Client: The target is the nucleoid-associated protein YbaB from Actinomycetes: MTAPQESAEQPAVAPNAARSTRYAAEAALVARNVATIERVQQTLRDLRKKWASIDVHMESAEGDVQLSVNHHGRLMSLSLAPGCTTRYTNEGLEQVISTTLQAAVADAYAEREVIEQHAEEAAREAAKLLDNLQ

The starting binder is: HREARNAIRALRRVFERLTDPEERRVIALAAFDILYRSGPEPELVAEVRRLVPDPERFERTYEAAKRRYDAA

A model of the two together, with the target as the first chain:
Amino acid sequence: MTAPQESAEQPAVAPNAARSTRYAAEAALVARNVATIERVQQTLRDLRKKWASIDVHMESAEGDVQLSVNHHGRLMSLSLAPGCTTRYTNEGLEQVISTTLQAAVADAYAEREVIEQHAEEAAREAAKLLDNLQ
Amino acid sequence: HREARNAIRALRRVFERLTDPEERRVIALAAFDILYRSGPEPELVAEVRRLVPDPERFERTYEAAKRRYDAA
Repeated sequence: MTAPQESAEQPAVAPNAARSTRYAAEAALVARNVATIERVQQTLRDLRKKWASIDVHMESAEGDVQLSVNHHGRLMSLSLAPGCTTRYTNEGLEQVISTTLQAAVADAYAEREVIEQHAEEAAREAAKLLDNLQ
Repeated sequence: HREARNAIRALRRVFERLTDPEERRVIALAAFDILYRSGPEPELVAEVRRLVPDPERFERTYEAAKRRYDAA
């Protein structure tokens, strides 16, 4: 039934060998895709940790007020230098504290924005991979 | 002293503008540091008590400020 020329003129590489090679190639592709998704997931986990670890320290121009804020822009610490009490009225000191806090919050939000941009880029890589599987 | 009073009053004004209890606690701790550093004169104690009315919590927080200052 099998023609002898089928091996000679067709690289009738045994049909089982050709199917096994294609199956192995498909399995390797799946394994690479799984590994890529795992790497993206790890990147997103690491970015979330950096996001949660944001800790912005700020001081006023004269160094009299030192404070810190977290990734929500919430005040975490405040210290007043001993000499600041001779330099400011209570209203002036309130204003310096408020200005320093606003600057710290702005910096915390800027750091968040950079991390969020990196997370969006990682998510786009995963989306491209899923599109290629179609 | 007048200078310490002004600083504590500034902190109280910031305290009154905040709504988050944890942020308010940070402001109160700063006021206690000033109170310990300047000495607990009755006028200064009255100002800081507005931030922490509970007597037991007041005493604990003052002792904590003492420990922080003495450790520095």

Consultant: All structures and binding effects here are predictions from modelled interfaces, not measurements.

Client: How does a mutant with A7L, R13H and D20Q fare?

Consultant: On the binder's first helix, Ala7 grazes the target's Thr85 and Leu93, while Arg13 forms a salt bridge with the target's Glu94. The binder's loop residue Asp20 brushes the target's Arg74. This mutant badly underperforms the starting design in silico, and no reliable binding position emerges. Histidine is shorter than arginine and mostly uncharged, so losing the salt bridge may contribute.

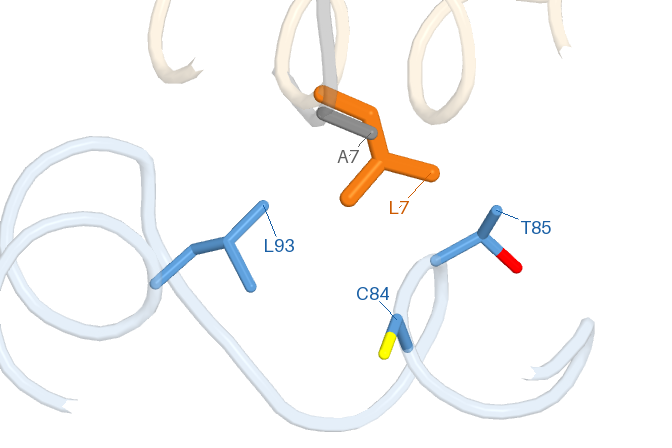
A7L beside the target's Cys84, Thr85 and Leu93, with the old side chain gray, the new one orange and target residues blue. Only one of the repeated predictions is pictured each time, with dashes for its possible hydrogen bonds; some don't hold up in repeat predictions, and the text doesn't count them.

Client: What about D20N with I34V?

Consultant: Asp20 only skims the target's Arg74, and Ile34, on the binder's second helix, skims the target's Leu80. The calculation favors this pair, which becomes the current lead. Asn20 removes a charge and Val34 trims a methyl group, but both keep the same faint contacts, leaving the gain unexplained.

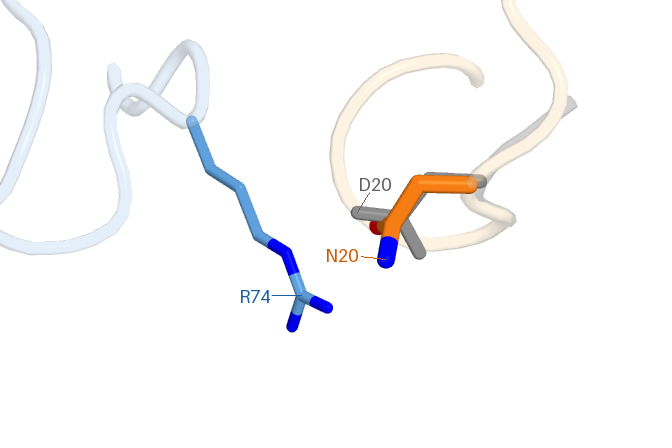
D20N beside the target's Arg74.

Client: And if the current lead takes N6Q and A7L?

Consultant: The binder's Asn6 rests against the target's Asn90, and Ala7 lies just within reach of Leu80, Thr85 and Leu93. These edits are expected to hurt considerably. Gln6 adds the target's Thr85, and Leu7 presses on Leu80 and Thr85. However, the binder's Glu3 loses the target's Thr86, while Arg9 and Ala10 lose Asn90. The larger side chains may wedge the first helix out of place.

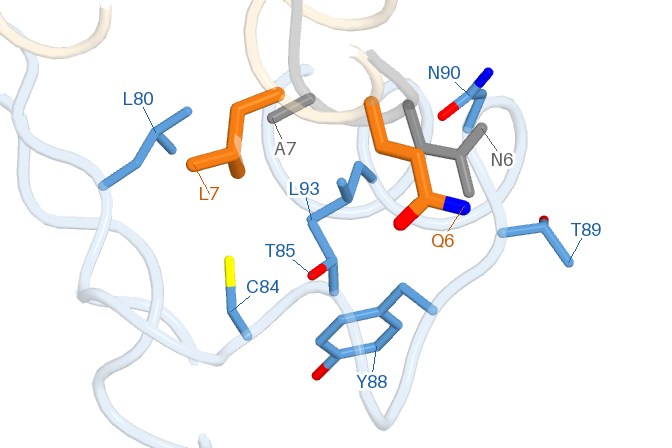
N6Q and A7L near the target's Leu80, Thr85, Asn90 and Leu93.

Client: What do N20Q and V26E do?

Consultant: The binder's Asn20 brushes the target's Arg74, and Val26, on the second helix, covers the target's Leu75, Met76, Ser77 and Leu78. The mutant is strongly disfavored by the calculation. Gln20 makes fuller contact with Arg74, but Glu26 loses Leu78. Putting a carboxylate against this largely nonpolar stretch probably costs more in lost hydration than it returns.

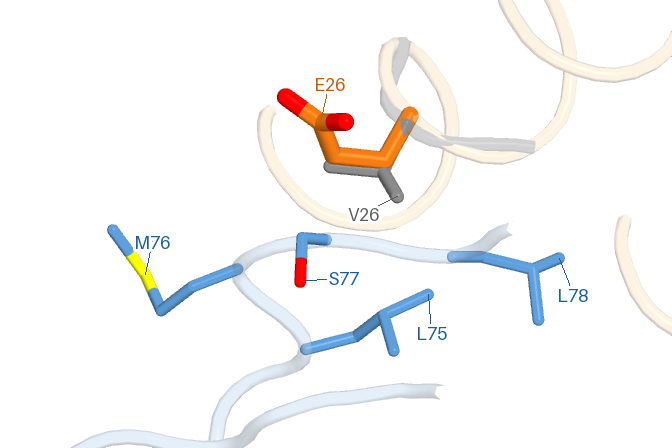
V26E with the target's Leu75, Met76, Ser77 and Leu78.

Client: Suppose we combine N6F, A7L and R37L.

Consultant: The binder's Asn6 meets the target's Asn90, and Ala7 lightly touches Leu80, Thr85 and Leu93. Arg37, on the second helix, hydrogen-bonds to the target's Leu80 backbone. In silico the combination underperforms by a wide margin, with no dependable placement. Leucine's side chain cannot replace that hydrogen bond, and added bulk at 6 and 7 may crowd the first helix.

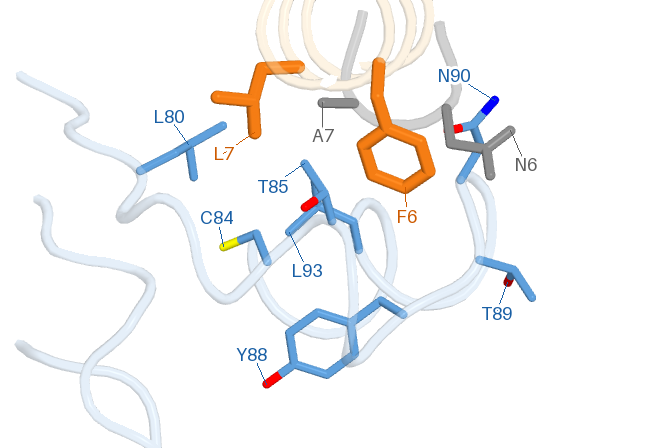
N6F and A7L near the target's Leu80, Thr85, Asn90 and Leu93.

Client: How about E3Q with V14F?

Consultant: Both are on the first helix, where Glu3 leans on the target's Thr85 and Thr86, and Val14 on its Glu94 and Ile97. The calculation disfavors the pair. Gln3 keeps both threonines and Phe14 extends to the target's Ser98, but the binder's Arg9 loses Asn90. The ring may nudge the helix, though its effect is not separated from that of Gln3.

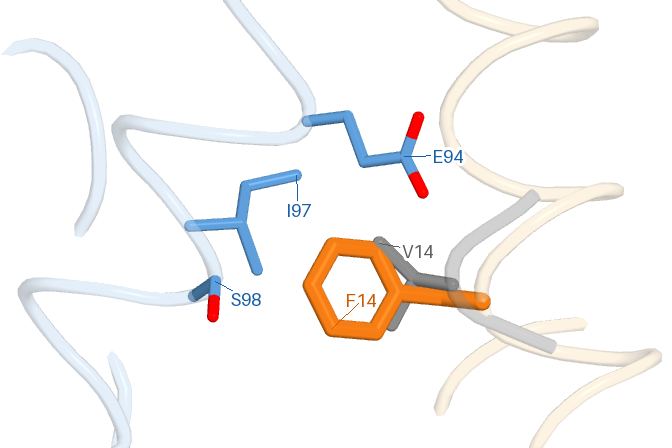
V14F with the target's Glu94, Ile97 and Ser98.

Client: What happens with R17E and E23F?

Consultant: The binder's Arg17 forms a salt bridge with the target's Glu94. Glu23, on the second helix, lies against the target's Arg74 and Leu75 and hydrogen-bonds to the Leu75 backbone. The edits are expected to hurt severely, and the binder's position becomes uncertain. Glu17 would face a like charge, and the Phe23 ring cannot make that hydrogen bond, so either could be responsible.

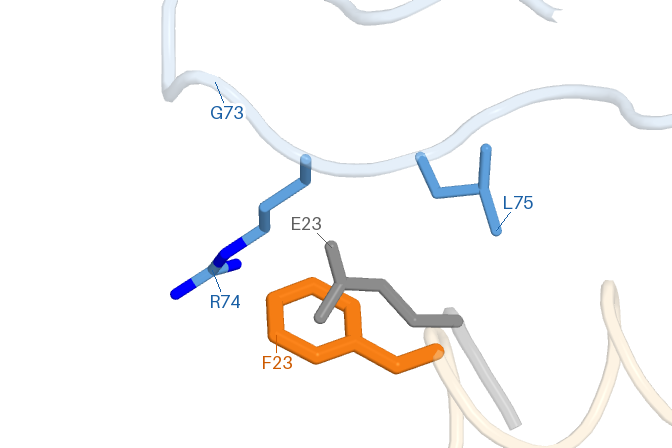
E23F near the target's Gly73, Arg74 and Leu75, with the mutant overlaid on the earlier design's pose.

Client: And E3N together with A10G?

Consultant: The binder's Glu3 contacts the target's Thr85 and Thr86, and Ala10 sits against Asn90, Leu93 and Glu94. This mutant outperforms the current lead in silico and replaces it. Asn3 retains both threonines, Gly10 only grazes Asn90 and Glu94, and the binder's Arg13 gains the target's Asn90. Glycine usually destabilizes helices, but smaller side chains may let this one settle more comfortably on the target.

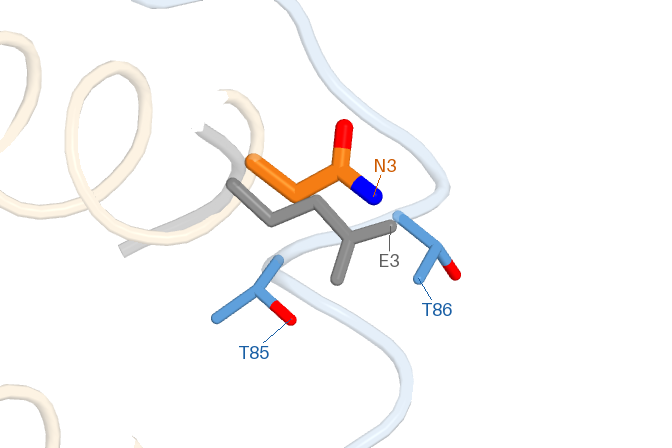
E3N beside the target's Thr85 and Thr86.

Client: What comes of A7F and I27M?

Consultant: The binder's Ala7 now rests on the target's Thr85, and Ile27, on the second helix, on Leu75. The calculation heavily disfavors these edits. Phe7 reaches the target's Leu80, Cys84, Thr85 and Leu93, Met27 trades Leu75 for Leu78, and the binder's Leu11 gains Leu93. The added contacts don't explain the decline, although the ring may be too large for its space.

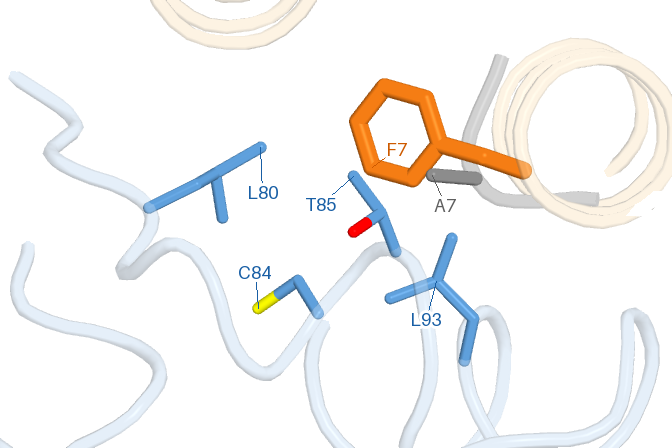
A7F among the target's Leu80, Cys84, Thr85 and Leu93.

Client: How do L11A, V34F and R37W work together?

Consultant: On the first helix, Leu11 lies against the target's Leu80. On the second, Val34 skims Leu80 and Thr85, and Arg37 bonds to the Leu80 backbone. The mutant greatly underperforms in silico. Ala11 merely brushes the target's Leu93, Phe34 covers Leu80, Cys84 and Thr85, and Trp37 lies on Ala81 and Pro82. The binder's Ala30 gains Leu80, while Asn3 loses Thr86. The aromatic contacts apparently cannot replace the leucine's fit and the hydrogen bond.

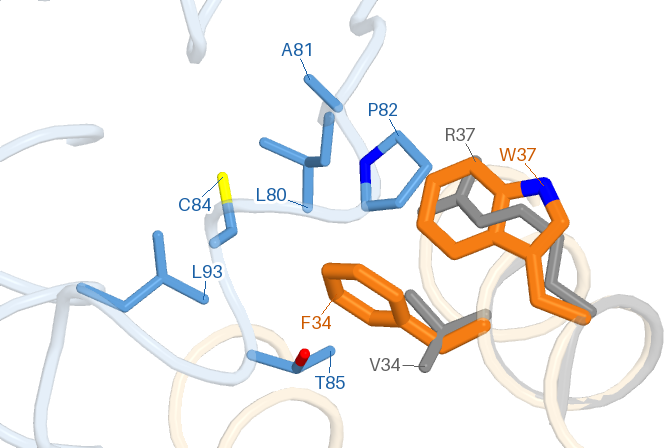
V34F and R37W near the target's Leu80, Ala81, Pro82, Cys84 and Thr85.

Client: What about G10S, V26E and R37I?

Consultant: The binder's Gly10 grazes the target's Asn90 and Glu94, Val26 spans Leu75 through Leu78, and Arg37 holds the Leu80 backbone. This set is expected to hurt substantially, and the binder is modelled elsewhere. Ser10 meets the target's Ala123, Glu26 touches the target's Ile37 and hydrogen-bonds to Gln41, and the binder's own Ile37 meets the target's Arg48 and Trp51. The move suggests that the original site no longer suits it.

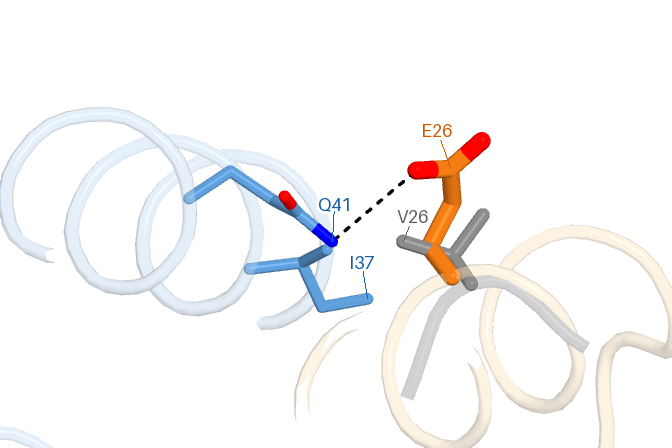
V26E near the target's Ile37 and Gln41, with the earlier binder overlaid on the mutant's pose.

Client: How does N3F with E23R compare?

Consultant: The binder's Asn3 touches the target's Thr85 and Thr86, while Glu23 sits by Arg74 and bonds to the Leu75 backbone. The pair is sharply disfavored by the calculation, without a trustworthy binding position. Arg23 would bring a positive charge beside the target's Arg74, and Phe3 may suit the polar threonines poorly.

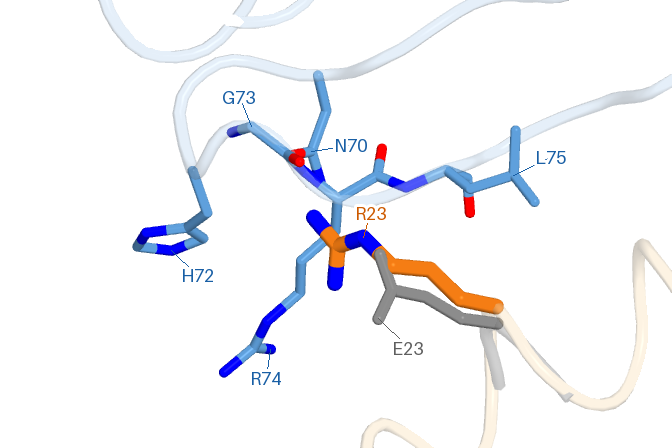
E23R near the target's His72, Arg74 and Leu75, with the mutant overlaid on the earlier design's pose.

Client: And R13S plus R37S?

Consultant: The binder's Arg13 contacts the target's Asn90 and pairs with Glu94, and Arg37 bonds to the Leu80 backbone. The mutant underperforms in silico. Ser13 still touches Glu94 without a salt bridge, Ser37 makes no lasting contact, and the binder's Arg17 loses a hydrogen bond to the target's Ser98. Serine probably lacks the reach and charge these positions use.

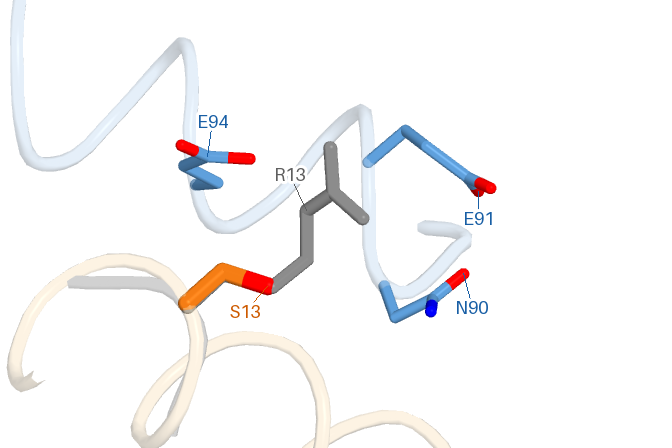
R13S with the target's Asn90, Glu91 and Glu94.

Client: What do A4I, A7T and R17K bring?

Consultant: All lie on the first helix. Ala4 brushes the target's Thr85, Ala7 rests on it, and Arg17 pairs with Glu94 and hydrogen-bonds to Ser98. These edits are expected to help, and the mutant becomes the current lead. Ile4 sits firmly against Thr85, Thr7 adds Leu93, and Lys17 lies along Glu94, keeping the salt bridge without the Ser98 bond. Compact branched side chains may fill space without crowding, though no edit can be credited alone.

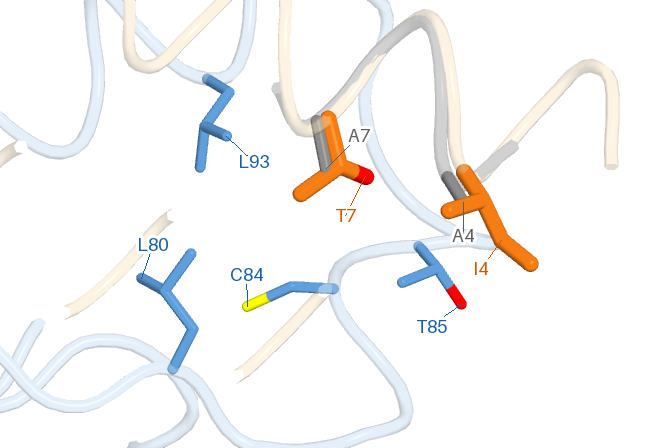
A7T and A4I near the target's Leu80, Cys84, Thr85 and Leu93.

Client: What if we make N3Y and R13N?

Consultant: The binder's Asn3 meets the target's Thr85 and Thr86. Arg13 now lies along the target's Asn90, Glu91 and Glu94, retaining its salt bridge. The calculation strongly disfavors this mutant and cannot place it reliably. Neutral Asn13 cannot form the salt bridge, and tyrosine may be too bulky at 3.

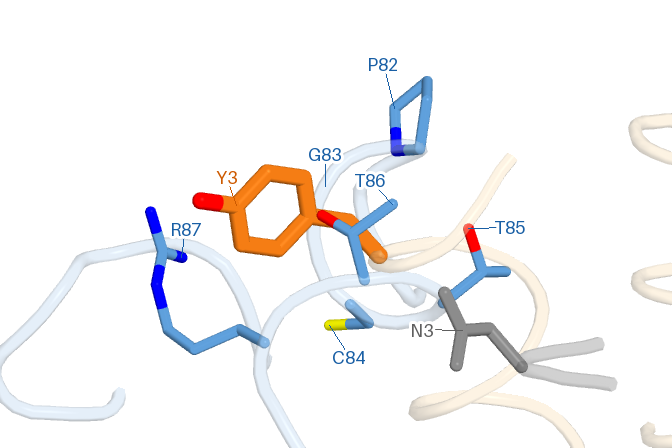
N3Y near the target's Cys84, Thr85 and Thr86, with the mutant overlaid on the earlier design's pose.

Client: How about K17H and R37V?

Consultant: The binder's Lys17 pairs with the target's Glu94, and Arg37 bonds to the Leu80 backbone. In silico this mutant underperforms drastically, leaving its position unresolved. Histidine is a poor substitute for lysine's charge and valine's side chain cannot hydrogen-bond, so both helices probably lose an anchor.

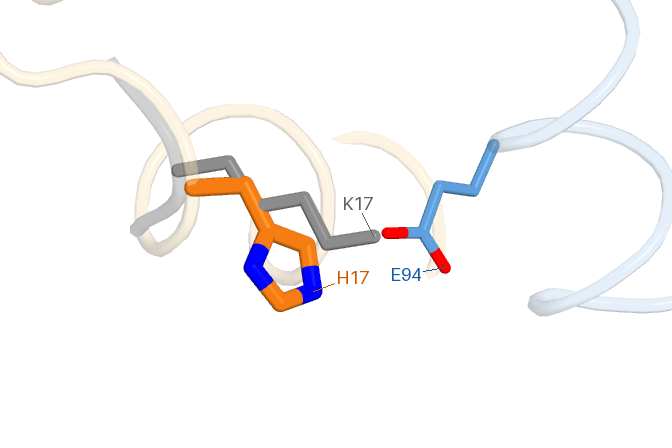
K17H beside the target's Glu94.

Client: And T7Q with E23F?

Consultant: The binder's Thr7 fits against the target's Thr85 and Leu93, while Glu23 contacts Arg74 and bonds to the Leu75 backbone. The edits are expected to hurt a great deal, and no convincing binding position is found. Gln7 may be too long, and Phe23 again removes the carboxylate.

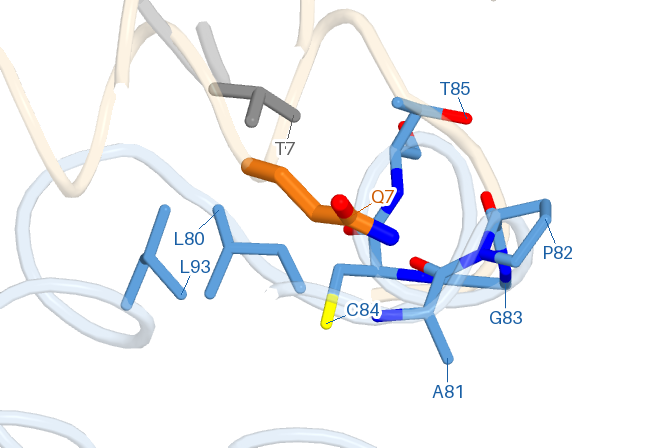
T7Q near the target's Leu80, Cys84, Thr85 and Leu93, with the mutant overlaid on the earlier design's pose.

Client: Which design comes out best?

Consultant: The current lead, carrying E3N, A4I, A7T, A10G, R17K, D20N and I34V. It far outperforms the starting design in silico, with a confidently predicted interface. Its sequence is: HRNIRNTIRGLRRVFEKLTNPEERRVIALAAFDVLYRSGPEPELVAEVRRLVPDPERFERTYEAAKRRYDAA

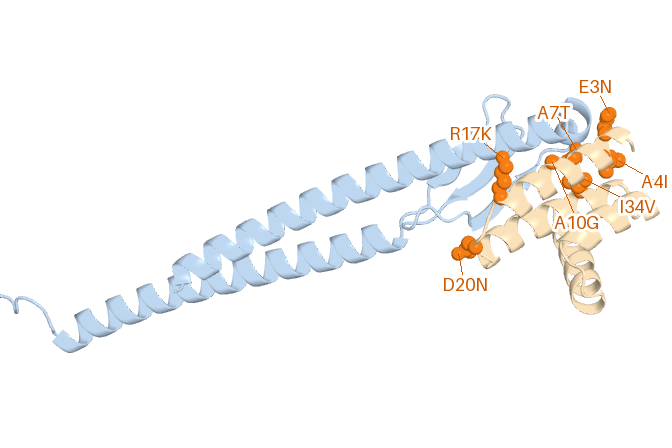
The final complex, with the target pale blue, the binder pale orange and side chains that differ from the start as orange spheres.

Client: So what does this target want from a binder?

Consultant: Every mutant combines edits, so the preferences at individual positions are inferences. On the first helix, the predictions favor positive side chains facing the target's Glu94: arginine at 13, and lysine or arginine at 17. Around the target's Thr85 they favor compact ones, namely Asn3, Ile4 and Thr7, with Gly10 leaving room near Asn90.

They also favor nonpolar residues over the target's hydrophobic patch: the binder's Leu11 on Leu80, Val14 on Ile97, and Val26, Ile27 and Ala30 along Leu75 through Leu78. On the second helix, Glu23 and Arg37 flank that patch with hydrogen bonds to the target's Leu75 and Leu80 backbones.

The predictions disfavor mutants that replace those polar anchors, remove the positive charges, put glutamate at 26, or introduce aromatic rings at 3, 6, 7, 14 or 34. Leucine and glutamine at 7 also appear only in disfavored mutants. Extra contacts from a larger side chain do not by themselves improve predicted binding.